# Mutating a minibinder against a DinB-like protein

The target is a DinB-like domain-containing protein from Bacillales.

Target sequence: MSEQKRKILEHYEQSIAWASGLRVLTEEQWRTPIAEGKWTIAEIIGHLHPWDEFVVSQRLPYLFKNAPLPKGPNAEDINQQAAAISRKRTKEDTISEFVAGRRKLITAIEQLEDELWTQTFRIGQTELSLFSYFSSLAEHDEHHFGQIRQICHARS

Starting binder: MKELTKEEKELKEIYEKLKKKGFDIILSMDSPDNDGPWLRIIDENVNLQFSLKMIKKYFPELLK

Folding the sequences together gives this model.
């Protein structure tokens, strides 16, 4: 297994374990904005899920094809829709959906042949490798996980 | 007040450069999901989102 692939899989495995731990939050904590006027923990976790599904279904199958990539959804629309859904779902349903979707993403990453990790591809005008692509997604995760950790640390 | 942080100024410079190169790009300074600024490349709704840290660490070619 490529070292890059192993590092990416390690991130996603750790994110599942970490998100599962959020089940101990009270409903009040779960619905707490990360800062004044910003999303709640529920909305932050909820908005990650449709992007994992997009990566699995509309990105990974096409990255190394000699054909145009499927067009992505409008990001603002997807994020607002996912946030709205999270306000209506229970904590358990939101976390379970995130965990299940991320396990599908882990499986899809595991199935990528090691040779692909040495290649580049384009998304729009941007040239990426699998490692730079997934590293950017992992950094986005860690940004949000950091926000959540800080708010949970500041509460007793 | 319109005073930008060092990070915001640096990201704005990158935004202007990439926009001149023809990237379909948005600079977001204040989003509901975080406090930090982002560059979002939206070519045909492709949606690649970068903080300044991500650009410097993973996409230094965007700085050229």
């Amino acid at each position: 297994m490529s070292e890059q692939k192993r590092k990416i899989l390690e991130h996603y495995e750790q994110s599942i374990a970490w998100a599962s731990g959020l089940r101990v939050l009270t409903e009040e904590q779960w619905r707490t904005p990360i800062a004044e006027g910003k999303w709640t923990i529920a909305e932050i976790i909820g908005h990650l899920h449709p992007w994992d599904e997009f990566v699995v279904s509309q990105r990974l199958p096409y990255l190394f094809k000699n054909a145009p990539l499927p067009k992505g959804p409008n990001a603002e629309d997807i994020n607002q829709q996912a946030a709205a859904i999270s306000r209506k779902r229970t904590k358990e349903d939101t976390i379970s959906e995130f965990v299940a979707g991320r396990r599908k993403l882990i499986t899809a990453i595991e199935q990528l042949e090691d040779e692909l990790w040495t290649q580049t591809f384009r998304i729009g005008q941007t040239e990426l490798s699998l490692f730079s692509y997934f590293s950017s997604l992992a950094e986005h995760d860690e940004h949000h996980f950091g926000q959540i950790r800080q708010i949970c640390h500041a509460r007793s | 007040m319109k005073e930008l942080t060092k990070e915001e100024k640096e990201l704005k410079e990158i935004y202007e450069k990439l926009k001149k190169k023809g990237f379909d790009i948005i600079l977001s300074m204040d989003s509901p999901d975080n406090d930090g600024p982002w560059l979002r490349i939206i070519d045909e709704n492709v949606n690649l989102q970068f903080s300044l840290k991500m650009i410097k660490k993973y996409f230094p070619e965007l700085l050229k």

All structures here, and all verdicts on whether a mutation helps, harms or preserves binding, are computed rather than measured.

## Hydrophobic and charged contacts

Binder F59 rests against target L128 and S132. What does F59->D do?

Prediction: The mutant ranks worse than the starting binder, which remains the working design. The model cannot place it reliably. A carboxylate is probably a poor substitute for an aromatic ring beside the target's nonpolar L128.

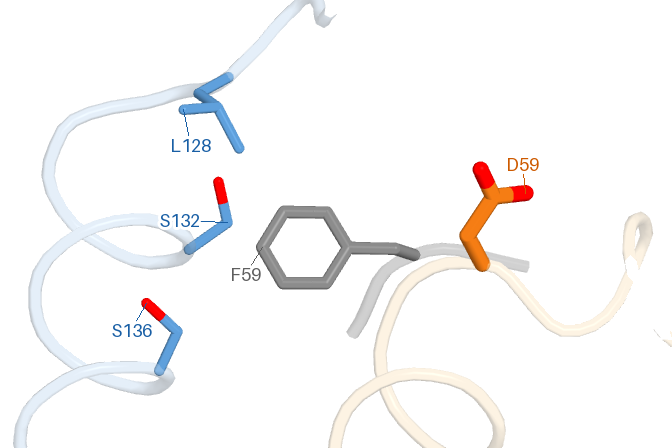
F59->D near target L128, S132 and S136, with the old side chain gray, the new one orange and target residues blue. Throughout, dashed lines are the polar contacts of just the one model drawn; the text counts only contacts that most of the models share.

Binder D30 forms a salt bridge from its loop to target K38. How does D30->P fare?

Prediction: Binding is less likely, by the model, and no dependable complex emerges. Proline removes the charge and restricts the backbone, and either could account for the loss.

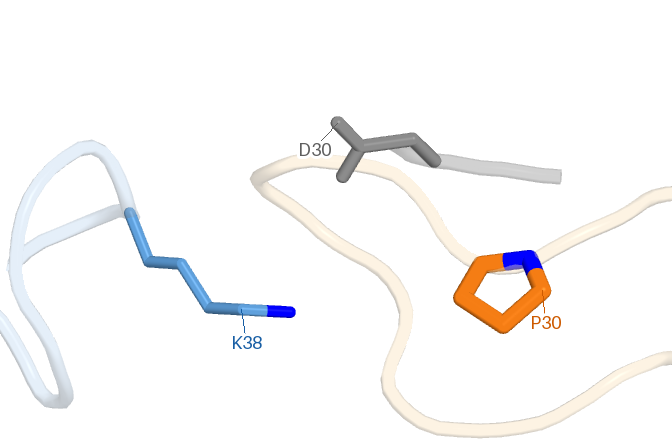
D30->P beside target K38.

Binder D33 lies against target W39 and hydrogen-bonds through its backbone to H144, while binder K53 pairs with target E139. What comes of D33->E + K53->R?

Prediction: The ranking hardly moves, and neither mutation is kept. R53 preserves the salt bridge from helix 2. E33 gives up both old contacts and approaches the like charge of target E76, with no evident net cost to the pair.

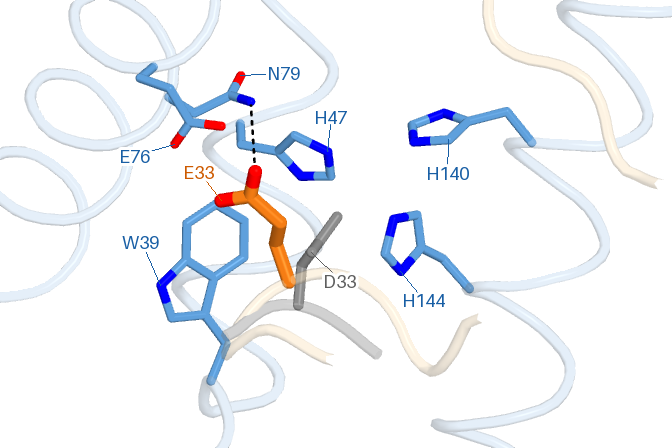
D33->E among target W39, H47, E76, N79, H140 and H144.

The backbone of binder G22 hydrogen-bonds to target Q125. Does G22->N matter?

Prediction: It ranks about the same and is not adopted. The bond survives, plausibly because it needs no particular side chain. Elsewhere, binder F50 comes to rest on target S136.

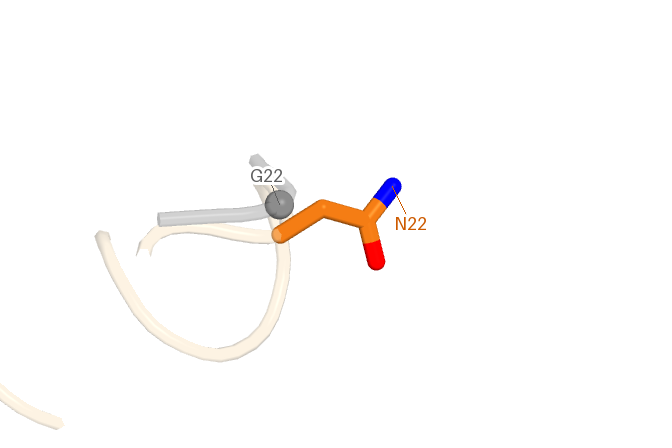
G22->N, with no target residue near enough to draw.

Binder L48, on strand 3, nestles among target I123, T126 and Y133. What is the effect of L48->A?

Prediction: This mutant ranks worse, and its placement is uncertain. Alanine's single methyl group is probably too short to fill the largely hydrophobic patch that leucine covers.

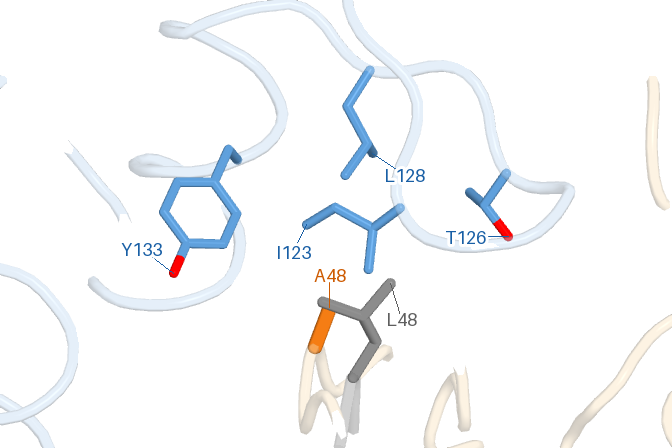
L48->A facing target I123, T126, L128 and Y133.

## The loops around binder strand 2

Binder D24 has no consistent target contact, and binder E44 only grazes target K71 and G72. What happens with D24->G + E44->L?

Prediction: The model finds binding less likely and settles on no trustworthy arrangement. Glycine may loosen one loop, or leucine may suit a polar site in the other poorly; the two effects cannot be separated.

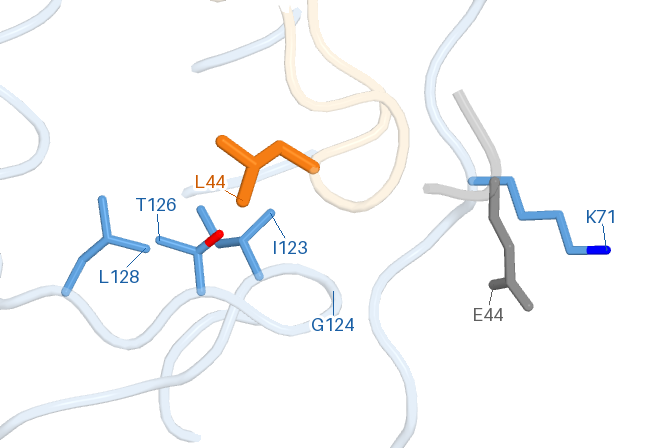
E44->L laid onto the earlier design's pose, with target K71, I123, G124, T126 and L128.

Binder E44 skims target K71 and G72, and binder Y58, on helix 2, leans on target S135. What about E44->F + Y58->M?

Prediction: The pair ranks worse, with no reliable structure to inspect. The cause could be a bulky nonpolar group at position 44, the loss of the tyrosine ring, or both.

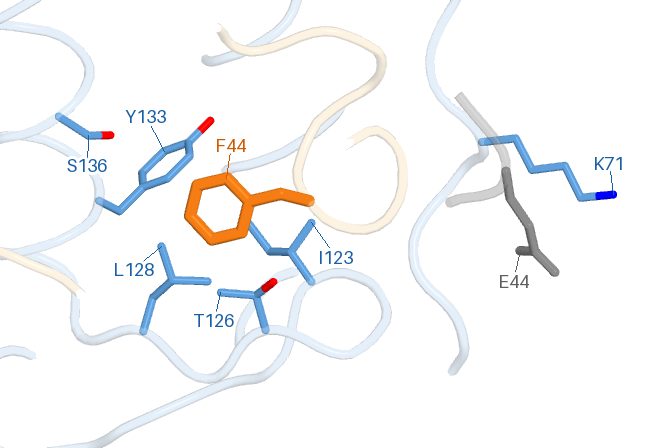
E44->F laid onto the earlier design's pose, with target K71, I123, T126, L128, Y133 and S136.

Binder S31 makes a backbone hydrogen bond to target K38, and binder D35 brushes target A35, K38 and Q147. How does S31->Q + D35->Y compare?

Prediction: It is roughly level with the working design, which stays. Q31 keeps the backbone bond. Y35 settles against target H140 and H143 as binder W38 leaves them, so one aromatic ring may simply be replacing another. Binder N34 adds contacts with target K38 and Q147, and binder M54 with target H140.

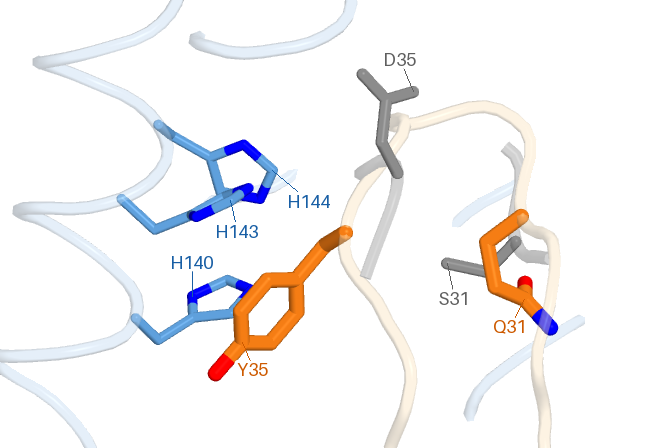
D35->Y + S31->Q near target H140, H143 and H144, with the old binder laid onto the new pose.

Binder D43 lightly meets target G124 and Q125, as binder E44 does target K71 and G72. Where does D43->S + E44->L land?

Prediction: It ranks worse and cannot be docked with confidence. Each mutant so far with a hydrophobic residue at position 44 has lost ground. That suggests a polar preference, although each also carries a second mutation.

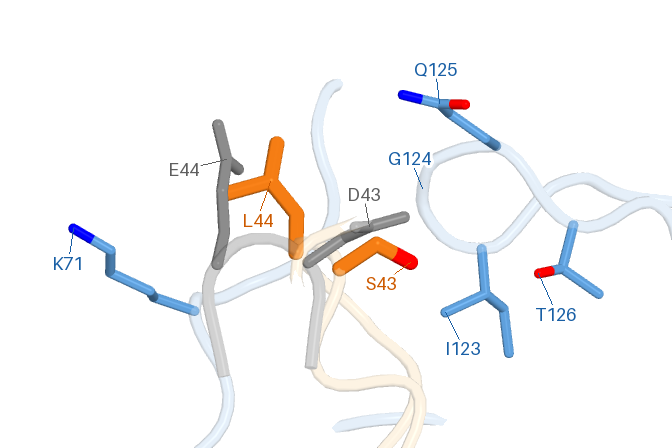
D43->S + E44->L with target K71, I123, G124, Q125 and T126.

Binder I41, on strand 2, just reaches target T126, and binder N45 lies along target G72 and P73. What follows from I41->T + N45->W?

Prediction: The mutant is less likely to bind, by the model, and its contacts are unresolved. Tryptophan may be too large so near the target's backbone, or threonine may weaken the binder's own packing.

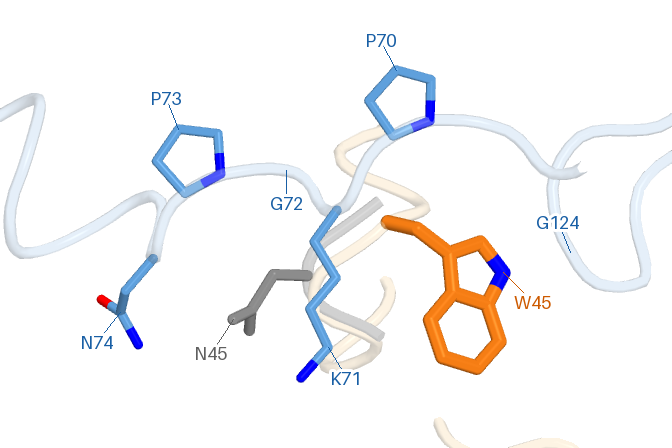
N45->W beside target P70, K71, G72, P73, N74 and G124.

## Contacts along the target's loops

Binder G22 holds target Q125 through its backbone. What does G22->L bring?

Prediction: A worse ranking results, with no convincing complex. Since asparagine is tolerated here, the loop may need a backbone shape that glycine and asparagine adopt more readily than leucine.

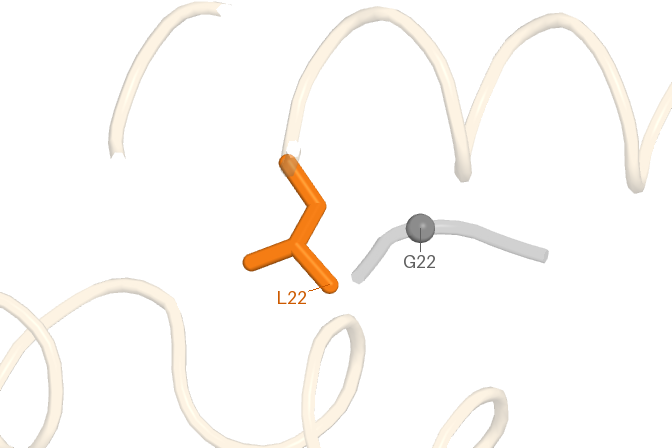
G22->L laid onto the earlier design's pose, with no target residue close enough to show.

Binder F59 covers target L128 and S132. How is F59->M received?

Prediction: Binding is about as likely as before, by the model, and phenylalanine stays. M59 keeps the L128 contact but not S132, while binder F50 meets target S136. Set beside the aspartate result, this suggests that nonpolar bulk matters more than the ring itself.

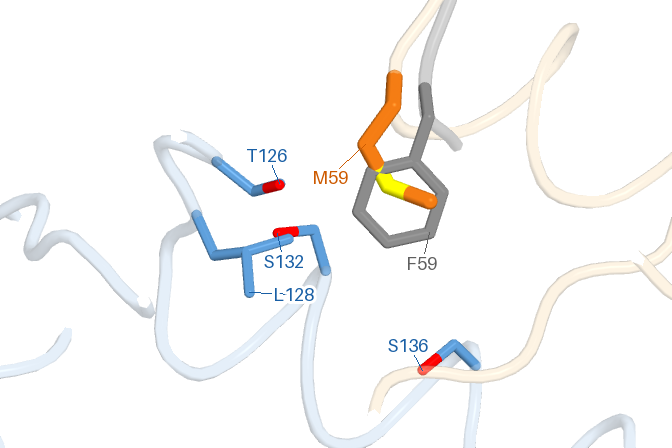
F59->M with target T126, L128, S132 and S136.

Binder P32 and target W39 share a hydrogen bond between their backbones. What does P32->D change?

Prediction: The rank is essentially unchanged, and the mutation is left behind. D32 rests against W39 without the hydrogen bond, so the new contact may offset the lost one.

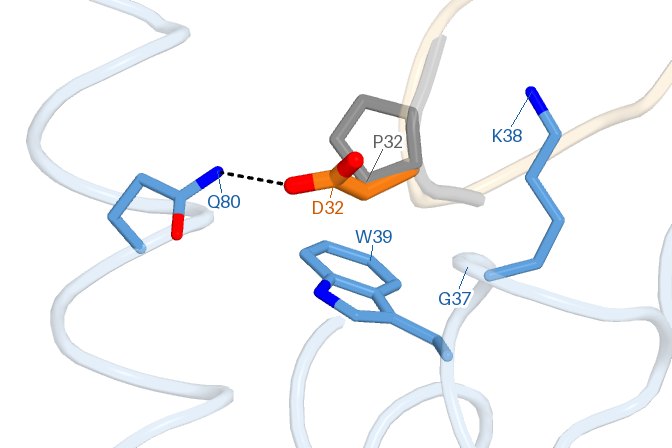
P32->D near target G37, K38, W39 and Q80.

Binder D35 has glancing contact with target A35, K38 and Q147, and binder N45 sits against target G72 and P73. How does D35->E + N45->L do?

Prediction: It ranks worse, and the model is unsure where it sits. Both mutants that put a larger, hydrophobic residue at position 45 fall behind. A small polar group may suit this target loop better, though neither mutant tests that alone.

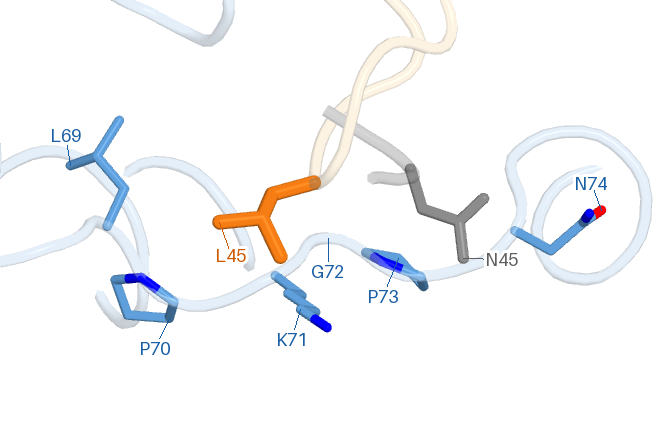
N45->L laid onto the earlier design's pose, along target L69 through N74.

Binder F23 lies against target Q125, and binder E61 scarcely reaches target E127. What is the result of F23->Y + E61->Q?

Prediction: The mutant ranks better and becomes the working design. Y23 stays against Q125, and Q61 hydrogen-bonds to the backbone of E127. A neutral amide offers a hydrogen-bond donor and removes possible repulsion between glutamates. That may explain the gain, but tyrosine could contribute too.

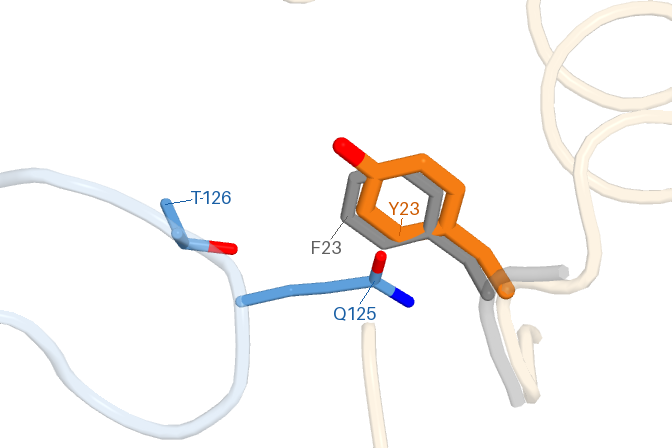
F23->Y beside target Q125 and T126.

## Around target H143, W51 and G72

In the working design, binder S31 bonds through its backbone to target K38, and binder N34 hydrogen-bonds to target H143. What does S31->T + N34->S yield?

Prediction: The two designs rank about equally, so nothing is carried forward. T31 retains the backbone bond, as glutamine does. S34 only skims target K38, H143 and Q147, suggesting that its predecessor's hydrogen bond is dispensable.

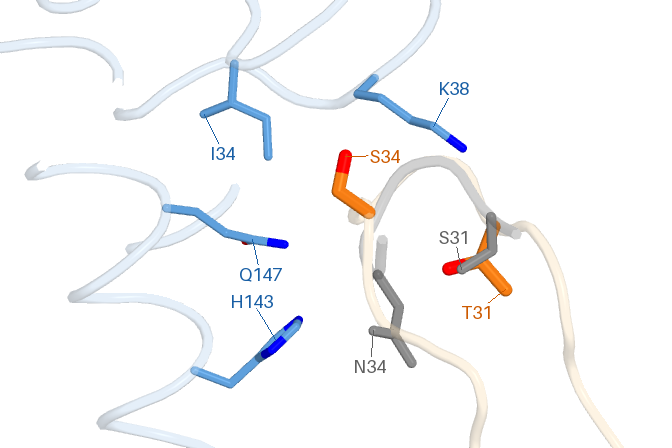
N34->S + S31->T with target I34, K38, H143 and Q147.

Binder G36 hardly meets target H143, while binder N47 rests on target W51 and hydrogen-bonds to the backbone of P73. How does G36->I + N47->G turn out?

Prediction: It is far more likely to bind, by the model, and both mutations join the working design. I36 presses against H143, while G47 only grazes target R59. Binder V46 trades target I123 for W51 and F54, and binder D43 meets target G124. Binder R40 and S51 lose their contacts with target A75 and E139, respectively.

Isoleucine probably supplies surface for the histidine ring, and glycine may make room for V46 to reach the aromatic pair. Neither mutation can take the credit alone.

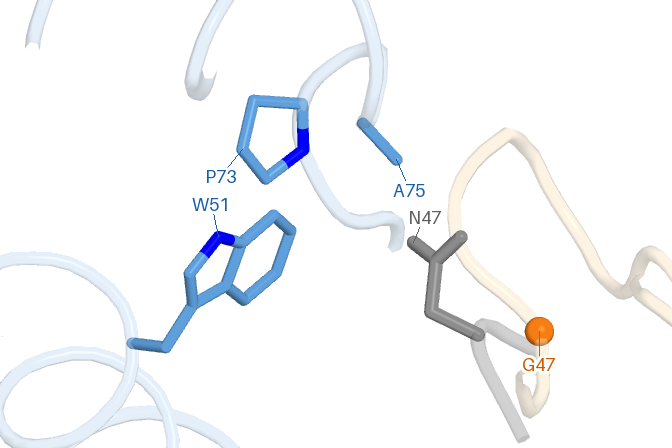
N47->G near target W51, P73 and A75.

Binder E44 now lies against target K71 and shares a backbone hydrogen bond with G72. What happens with E44->N?

Prediction: The ranking is better, and this mutant takes over as the working design. N44 keeps both contacts and adds a hydrogen bond to the backbone of target L69. Its amide can donate to a backbone carbonyl, which glutamate cannot, and this is a likely source of the gain. Binder P32 also settles onto target W39, and the backbone of binder G47 bonds to target R59.

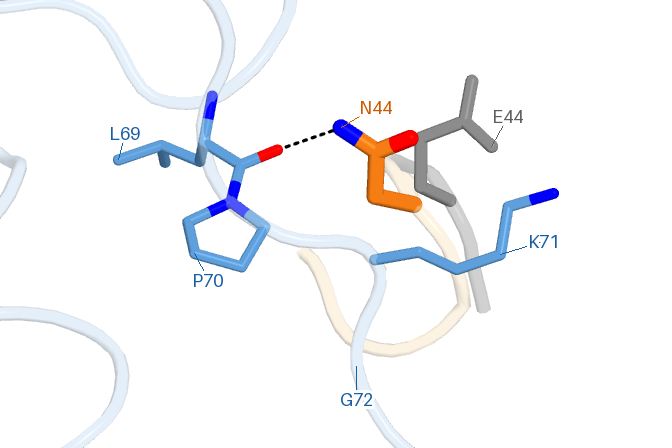
E44->N alongside target L69, P70, K71 and G72.

Binder N44 engages target L69, K71 and G72, and binder L48 sits among target I123, T126, L128 and Y133. What comes of N44->Q + L48->S?

Prediction: The mutant ranks far worse and is set aside. Q44 exchanges the old contacts for a bond from its backbone to target R59, and S48 lies against target H140 instead of the hydrophobic patch. Binder P32 and D43 lose packing, while binder G22 gains target Q125 and binder N45 gains target F54 and R59. The binder appears to shift. Losing leucine is a plausible cause, given L48->A, but the longer amide may share the blame.

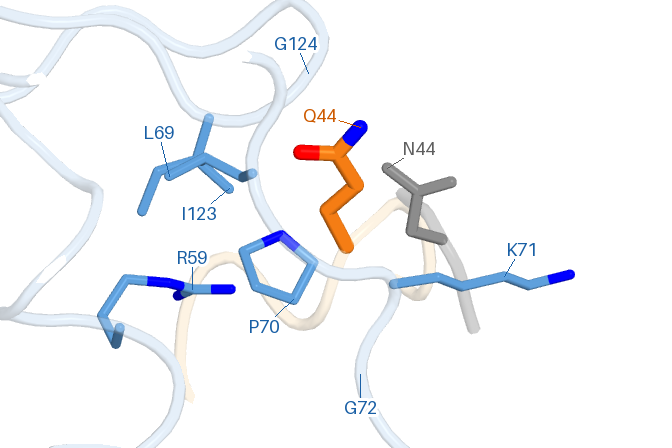
N44->Q with target R59, L69, P70, K71, G72, I123 and G124.

## The interface as a whole

The best design carries F23->Y + G36->I + E44->N + N47->G + E61->Q. It ranks far better than the start, and its interface is predicted with confidence.

Final binder: MKELTKEEKELKEIYEKLKKKGYDIILSMDSPDNDIPWLRIIDNNVGLQFSLKMIKKYFPQLLK

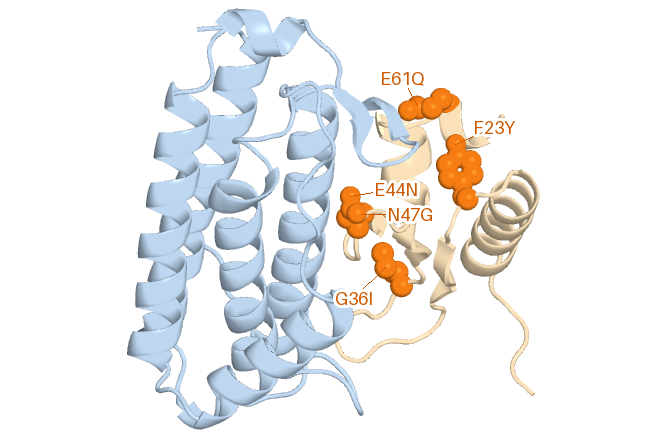
The final complex, with the target pale blue, the binder pale orange and side chains that differ from the start as orange spheres.

What does this target want from a binder?

The predictions favor sizeable nonpolar side chains on the patch around target I123, L128 and Y133: leucine at binder position 48, and phenylalanine or methionine at 59. They also favor isoleucine at 36, against target H143, together with glycine at 47, a combination that places binder V46 on target W51 and F54.

Exposed target backbone appears to suit neutral amides. Binder N44 is the clearest case, while the evidence for N45 and Q61 comes from paired mutations. Binder D30 complements target K38, and binder K53 and K57 complement target E139. Binder positions 31 to 34 accept the polar substitutions tried.

The predictions count against shrinking binder L48, placing aspartate at 59, proline at 30 or leucine at 22 and, less certainly, putting large hydrophobic residues at 44 or 45.